Biochemist: The target is an HNH nuclease domain-containing protein from Priestia.

Target sequence: MSKSNEMIRLAIRKGYTISENGEIVNPKGEVVKGTIIKVKNSSYKTFAISDKGMSRPVLVHRFVAYRKFGEVALEAECIKHLNSNSLDNHPNNIELGTYKDIYEIKKDNK

Starting minibinder: MTPREIFREVFREALSRRPAARAMYEEEPRQGSPVGVLRETLAEEAAREESLEELLEVAEDLKEQVPLFPEEDRPALKALMEEIIALLRER

Predicted starting complex, target first:
């Protein structure tokens, strides 16, 4: 178990969840907008939690994978979006994968 | 070497040259740390890219996203991204 994943575990302990629409919901029951990191042809959705008075980003697809698959998701090389839409983080669209899987998806979509 | 393998070496070297970013990463090497998010984003993109030029484009784009991070972290993140870009250009 890597120390690099403590923010995902903290988000669980704080009560963050995933709605039936695949959105992040804070402990108060509110949908969290988050932030989208855009690079070249890819996007990565994040949301922020507070830890020790500091704002900490958490990758949405990693959080969803952890909730879906448990601790094994933290060891996955990467997280796949089955429909190739990286902003669609609904659990049905999330699978564990490898960097080789990600390469093949990009090749098919270019 | 693949772009992913090159990125791994470049990231390690860039951290060695940027103590503030390294401290952030080593004390909180968690996925939720700002440096950890940048690393994971670049690592996934490096796996998708077939050339260093394409990886460099991703790194430039990610540098422009630094303002999305907490203000107190931006100087360290910007310096790290500048170092990564410089090291990639040398390869």
């Amino acid at each position: 178990m890597s120390k690099s994943n403590e923010m995902i575990r903290l988000a669980i302990r704080k009560g963050y969840t995933i709605s039936e629409n695949g959105e992040i919901v804070n402990p108060k029951g509110e949908v969290v907008k988050g932030t989208i990191i855009k690079v070249k042809n890819s996007s990565y959705k994040t949301f922020a939690i507070s830890d020790k008075g500091m704002s900490r980003p958490v990758l949405v697809h990693r959080f969803v994978a952890y909730r879906k698959f448990g601790e094994v998701a933290l060891e996955a090389e990467c997280i796949k979006h089955l429909n190739s839409n990286s902003l669609d983080n609904h659990p049905n669209n999330i699978e564990l994968g490898t960097y080789k899987d990600i390469y093949e998806i990009k090749k098919d979509n270019k | 070497m693949t772009p992913r393998e090159i990125f791994r070496e470049v990231f390690r070297e860039a951290l060695s040259r940027r103590p503030a970013a390294r401290a952030m990463y080593e004390e909180e090497p968690r996925q939720g740390s700002p440096v950890g998010v940048l690393r994971e984003t670049l690592a996934e993109e490096a796996a998708r890219e077939e050339s260093l030029e394409e990886l460099l484009e991703v790194a430039e784009d990610l540098k422009e996203q630094v303002p999305l991070f907490p203000e107190e972290d931006r100087p360290a993140l910007k310096a790290l991204m500048e170092e990564i870009i410089a090291l990639l250009r040398e390869r």

All structures and binding outcomes here are predicted, not measured.

In R30S, the binder loses a loop arginine that rests against target Ser4. How would you characterise the outcome?

Structural biologist: Predicted binding is about unchanged, so the starting design remains our baseline. Ser30 hydrogen-bonds to target Ser4 and the Asn5 backbone, perhaps making up for the lost packing.

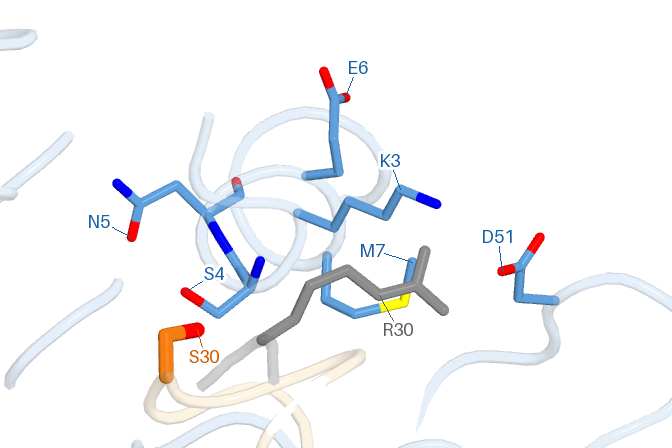
R30S near target Ser4 and Asn5, with the old side chain gray, the new one orange and target residues blue. These views use one predicted model apiece and draw its polar contacts as dashes; the text follows the consensus of the predictions, so the two can differ.

Biochemist: Binder Ala47, in helix 3, touches target Tyr99. Is A47L beneficial?

Structural biologist: Yes, it is predicted to help, and this mutant becomes the baseline. Leu47 reaches target Glu77 and Cys78 as well as Tyr99. It probably buries more surface, though the binder also shifts position.

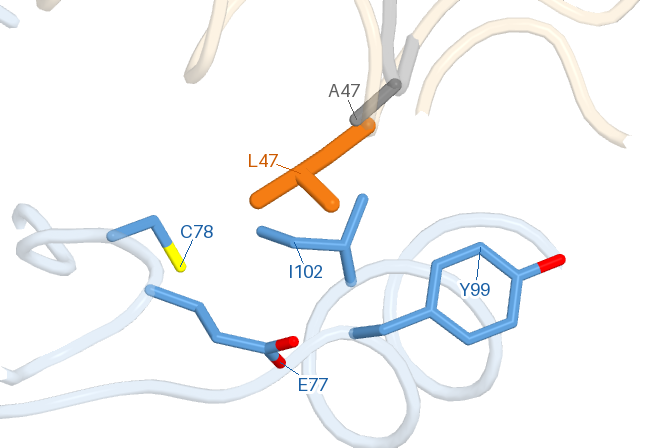
A47L beside target Glu77, Cys78 and Tyr99.

Biochemist: Does V58K weaken or strengthen binding? This helix 4 valine lies against target Val39 and Lys40.

Structural biologist: It weakens predicted binding. Lys58 keeps both neighbours, but a positive charge is probably unwelcome beside a hydrophobic valine and another lysine.

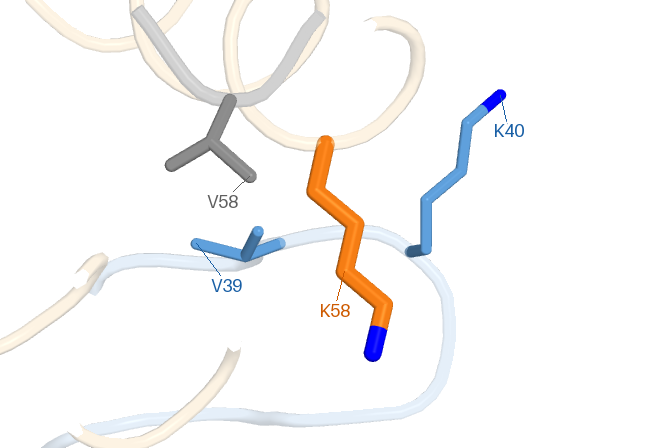
V58K beside target Val39 and Lys40.

Biochemist: Binder Leu62, in the same helix, also meets target Val39. Does L62V improve on the baseline?

Structural biologist: No, modelled binding declines sharply. Val62 still touches target Val39, but the shorter, branched side chain may fill the space less well and suit the helix less.

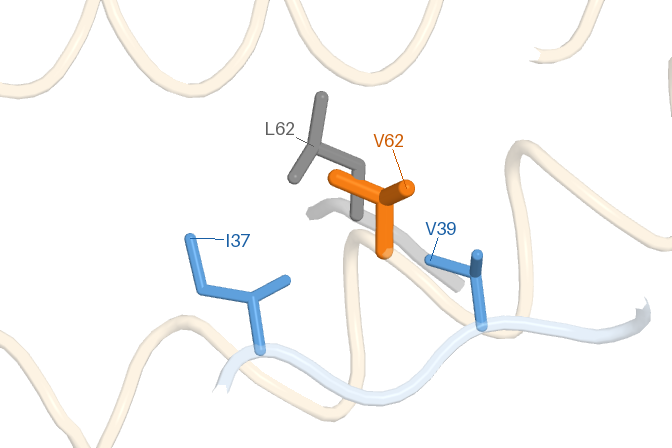
L62V near target Ile37 and Val39.

Biochemist: Binder Glu72, in helix 5, only grazes target Met54, Ser55 and Arg56. What comes of E72D?

Structural biologist: Predicted binding is impaired. Asp72 has no lasting contact with the target, presumably because it carries the same charge on a shorter arm.

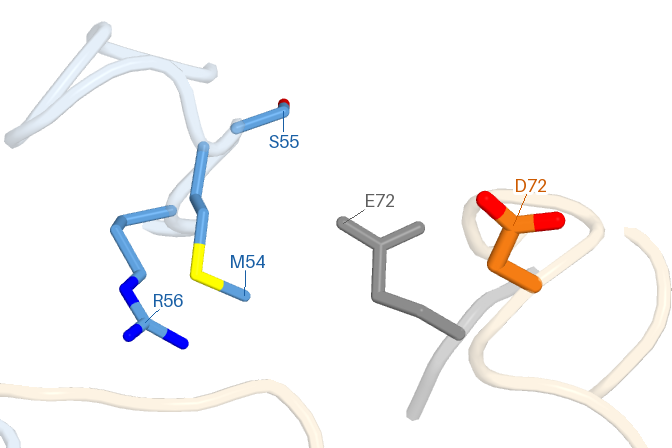
E72D near target Met54, Ser55 and Arg56.

Biochemist: Binder Arg48, in helix 3, hydrogen-bonds to target Tyr44 and, through its own backbone, to target Lys106. Can R48M be considered beneficial?

Structural biologist: No, it is predicted to be highly detrimental. Met48 keeps the backbone bond and leans on target Lys106, but the Tyr44 bond disappears and the binder moves. Arginine's polar tip may help set the orientation.

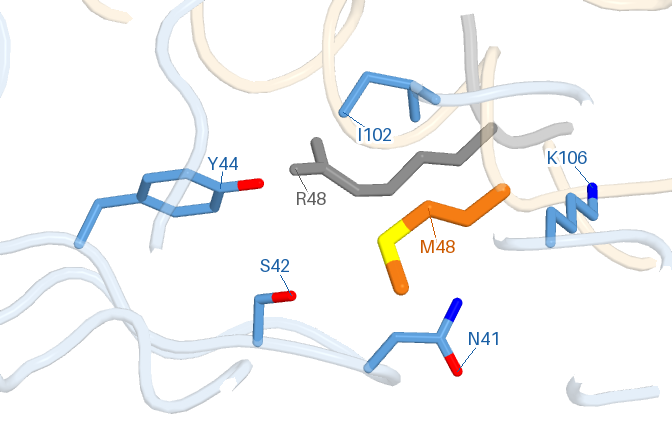
R48M with target Tyr44 and Lys106.

Biochemist: In helix 4, binder Asp61 touches target Val39 and hydrogen-bonds to the Lys40 backbone. Does D61L strengthen or weaken binding?

Structural biologist: It greatly weakens computed binding. Leu61 contacts target Lys40, but its side chain cannot accept a hydrogen bond, which likely accounts for the cost.

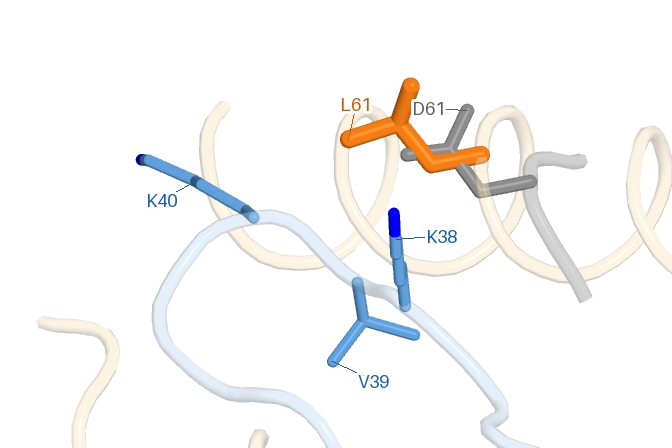
D61L beside target Val39 and Lys40.

Biochemist: Binder Asp73, in helix 5, forms a salt bridge with target Arg56. Is D73L better than the baseline?

Structural biologist: No, expected binding falls steeply. Leu73 finds no stable partner on the target, suggesting that the charge pair matters.

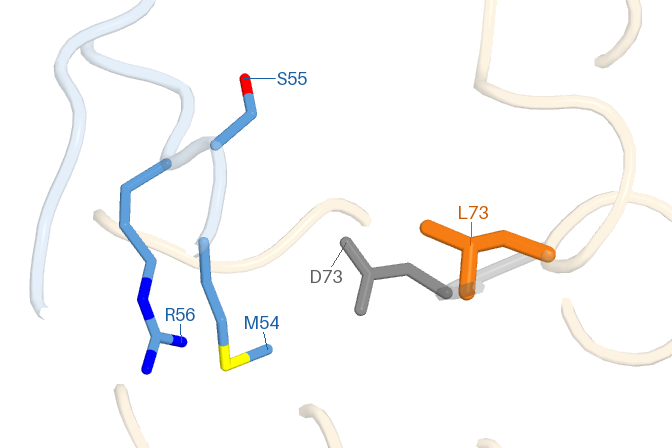
D73L near target Arg56.

Biochemist: The backbone of binder Glu26, in helix 2, hydrogen-bonds to target Lys3. How does E26K fare?

Structural biologist: Binding is impaired in the model. The contact is lost and the binder repositions, possibly because the two lysines repel each other.

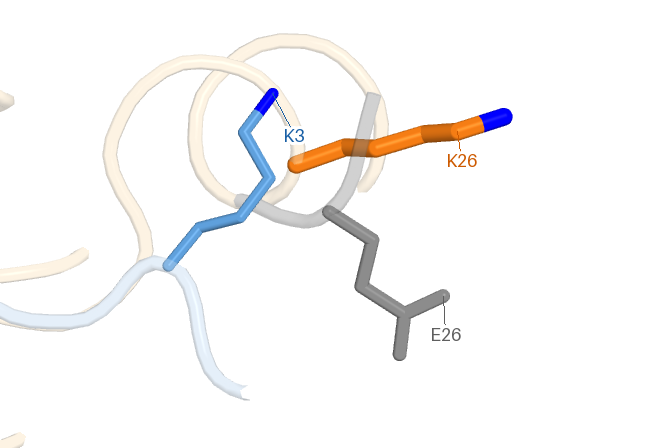
E26K near target Lys3.

Biochemist: Binder Glu44, in helix 3, hydrogen-bonds to target His61, touches Cys78 and pairs with Arg62. Does E44W help?

Structural biologist: No, the prediction is far worse. This mutant cannot be placed reliably on the target, so its contacts are unknown. Tryptophan removes the charge and may be too bulky here.

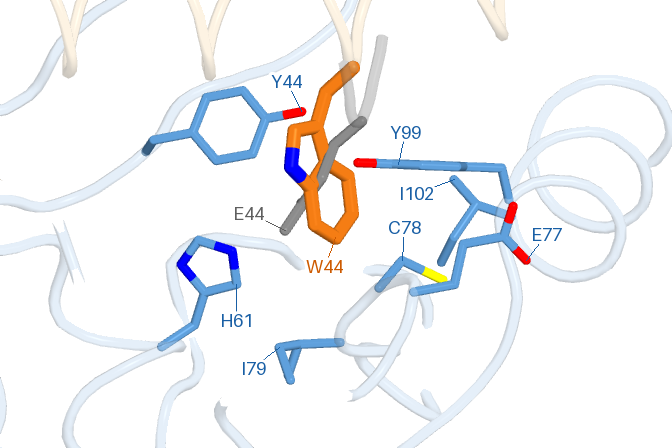
E44W with target Tyr44, His61 and Cys78.

Biochemist: Pro70, in a binder loop, sits against target Ser55. Which way does P70W move binding?

Structural biologist: Toward much weaker predicted binding, with no trustworthy arrangement of the complex. The loop may need proline's rigidity or lack room for tryptophan, but no contacts are available to settle that.

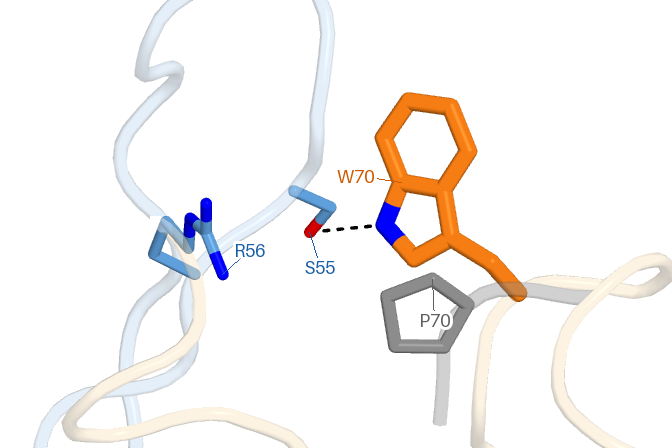
P70W near target Ser55 and Arg56.

Biochemist: Binder Glu45, in helix 3, contacts target Val39 and hydrogen-bonds to Ser42 and Tyr44. Does E45I improve on the baseline?

Structural biologist: No, computed binding drops a long way, and the binder's placement becomes uncertain. A likely cause is that isoleucine's side chain cannot make those hydrogen bonds.

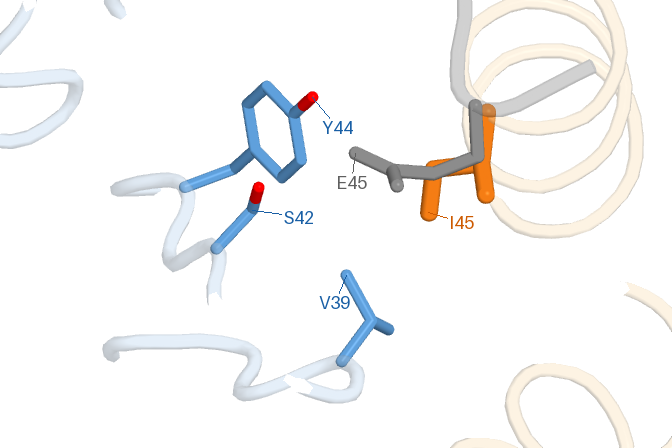
E45I with target Val39, Ser42 and Tyr44.

Biochemist: Binder Glu28, in a loop, has no consistent target contact, while Leu47 touches target Glu77, Cys78 and Tyr99. What is the outcome of E28F with L47A?

Structural biologist: Predicted binding improves, and both mutations enter the baseline. Phe28 lies against target Met7 and Arg56, while the restored Ala47 keeps only Tyr99. The binder shifts, and its Arg30 hydrogen-bonds to the target's Leu74 backbone. The aromatic packing plausibly helps, but neither mutation can be credited alone.

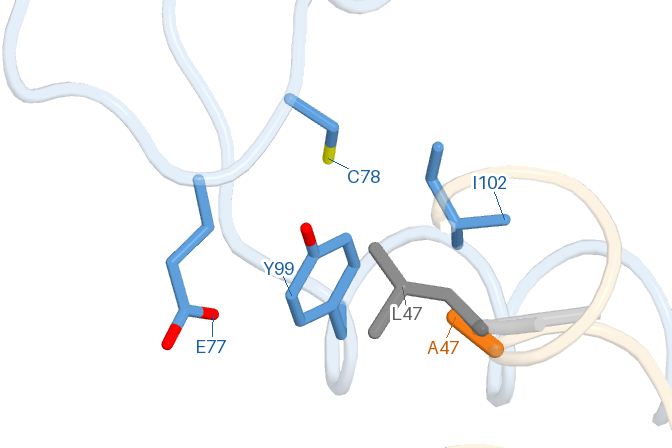
L47A beside target Glu77, Cys78 and Tyr99.

Biochemist: Besides that bond, binder Arg30 now touches target Ser4 and sits near the similarly charged Arg62. Is R30K beneficial?

Structural biologist: No, it is very detrimental in the prediction. Lys30 merely brushes target Ser4, Asn5, Leu74 and Glu75. Serine, tolerated in the starting design, makes hydrogen bonds of its own, so the trouble may be that lysine loses one without replacing it.

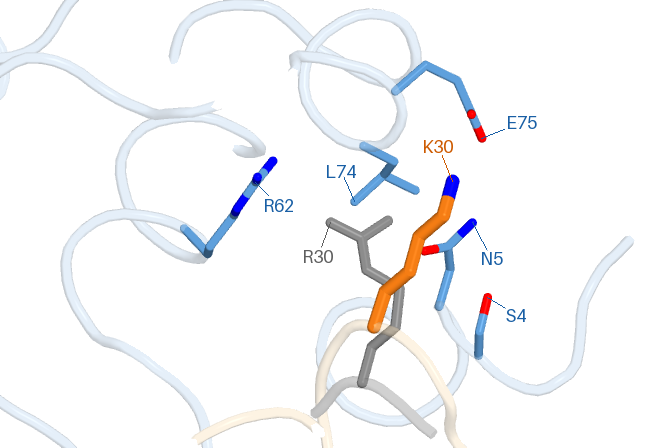
R30K with target Ser4, Arg62 and Leu74.

Biochemist: Binder Phe28 rests on target Met7 and Arg56. Does F28Y weaken or strengthen binding?

Structural biologist: It weakens modelled binding. Tyr28 keeps both contacts and adds a hydrogen bond to target Asp51, so the contacts don't explain the loss.

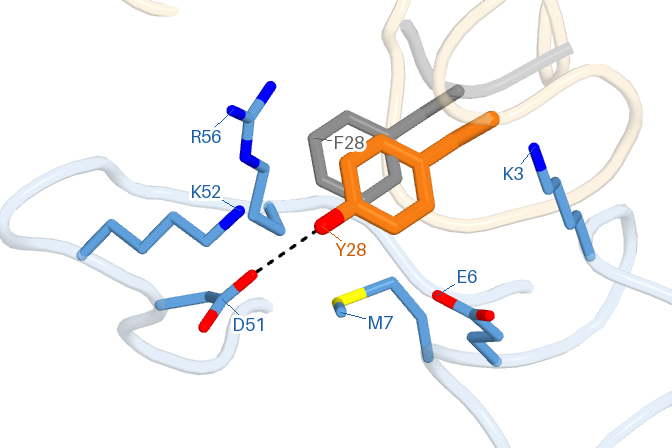
F28Y with target Met7, Asp51 and Arg56.

Biochemist: Binder Thr41, in helix 3, touches target Tyr44. Compared with the baseline, does T41I bind better?

Structural biologist: Yes, predicted binding improves, and the mutation is kept. Ile41 meets target Ile37 and Leu59 as well as Tyr44, a hydrophobic patch that probably prefers hydrocarbon to threonine's hydroxyl.

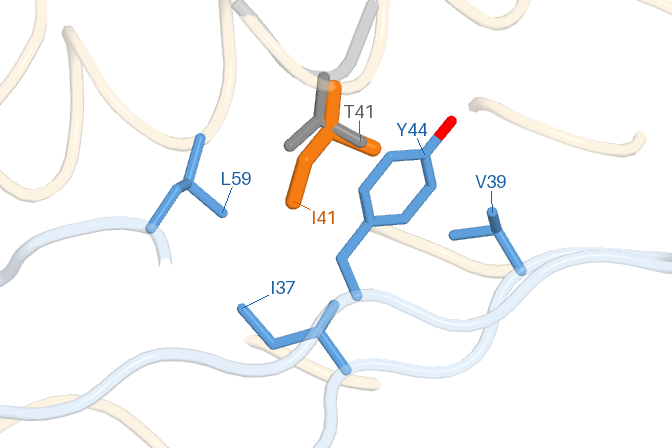
T41I among target Ile37, Tyr44 and Leu59.

Biochemist: Binder Glu45 still hydrogen-bonds to target Ser42 and Tyr44. How would you describe E45D?

Structural biologist: Expected binding is essentially unchanged, so the baseline keeps glutamate. Asp45 bonds to target Asn41, Tyr44 and the Ser42 backbone. Taken with E45I, this suggests that hydrogen bonding matters more here than length.

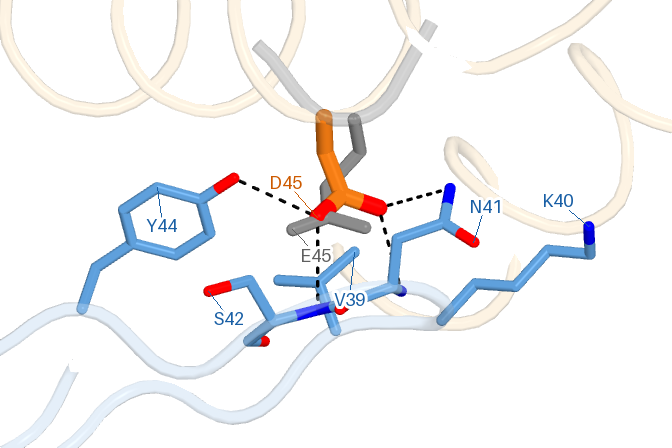
E45D with target Asn41, Ser42 and Tyr44.

Biochemist: Binder Ser33, in a loop, skims target Pro57, and binder Ala43, in helix 3, just reaches target Tyr99. Are S33R and A43V beneficial together?

Structural biologist: No, the pair is predicted to be strongly detrimental. Val43 settles against target Tyr99, while Arg33 comes close to target Arg56, and binder Arg30 loses its hydrogen bond. Charge repulsion is plausible, but the two mutations' effects can't be separated.

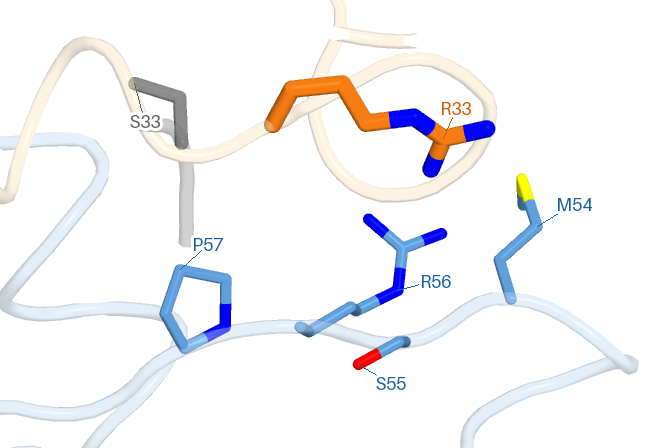
S33R near target Arg56 and Pro57.

Biochemist: Binder Arg4, in helix 1, lies against target Tyr99. Does R4L weaken or strengthen binding?

Structural biologist: It strengthens predicted binding and joins the baseline. Leu4 keeps that contact, and binder Ala43 now also meets the ring. A nonpolar side chain may suit this aromatic surface better than a charged one.

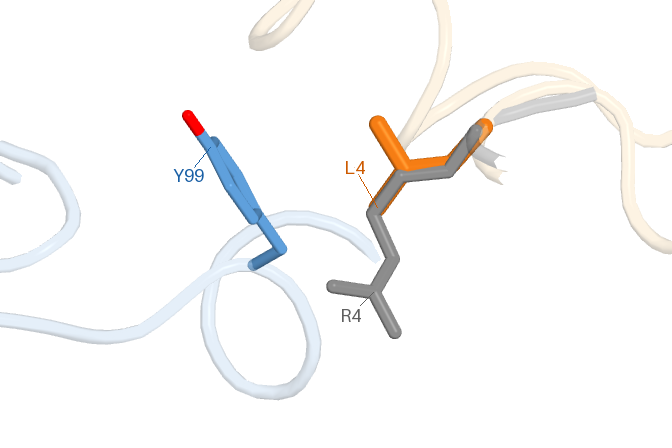
R4L beside target Tyr99.

Biochemist: Which design ranks best overall?

Structural biologist: The one carrying R4L, E28F and T41I, with position 47 back to alanine. It is predicted to bind far better than the start, and its interface is modelled with confidence.

Its sequence: MTPLEIFREVFREALSRRPAARAMYEEFPRQGSPVGVLREILAEEAAREESLEELLEVAEDLKEQVPLFPEEDRPALKALMEEIIALLRER

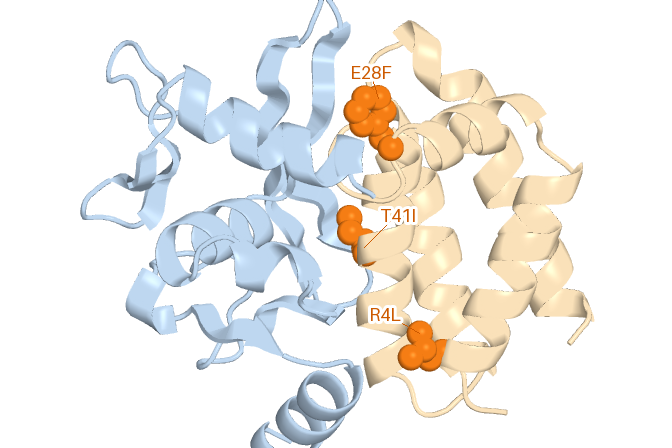
The final complex, with the target pale blue, the binder pale orange and the side chains changed by R4L, E28F and T41I as orange spheres.

Biochemist: What does this target want from a binder?

Structural biologist: The predictions favor an interface carried by binder helices 3 and 4, with nonpolar side chains on the target's hydrophobic patches. That means isoleucine at 41 against target Ile37 and Tyr44, and valine at 58 and leucine at 62 against target Val39. Outside those helices, they favor leucine at 4 on target Tyr99, and phenylalanine over tyrosine at 28, beside target Met7 and Arg56.

They also favor keeping the binder's polar anchors: glutamate at 44, either acidic residue at 45, aspartate at 61 and 73, and arginine at 48 and, in the final arrangement, at 30. Binder Pro70 and Glu72 are best retained too. They disfavor replacing the anchors at 44, 45, 48, 61 or 73 with hydrophobic residues, shortening the side chains at 62 or 72, and placing lysine at 26 or 58, next to the target's own lysines.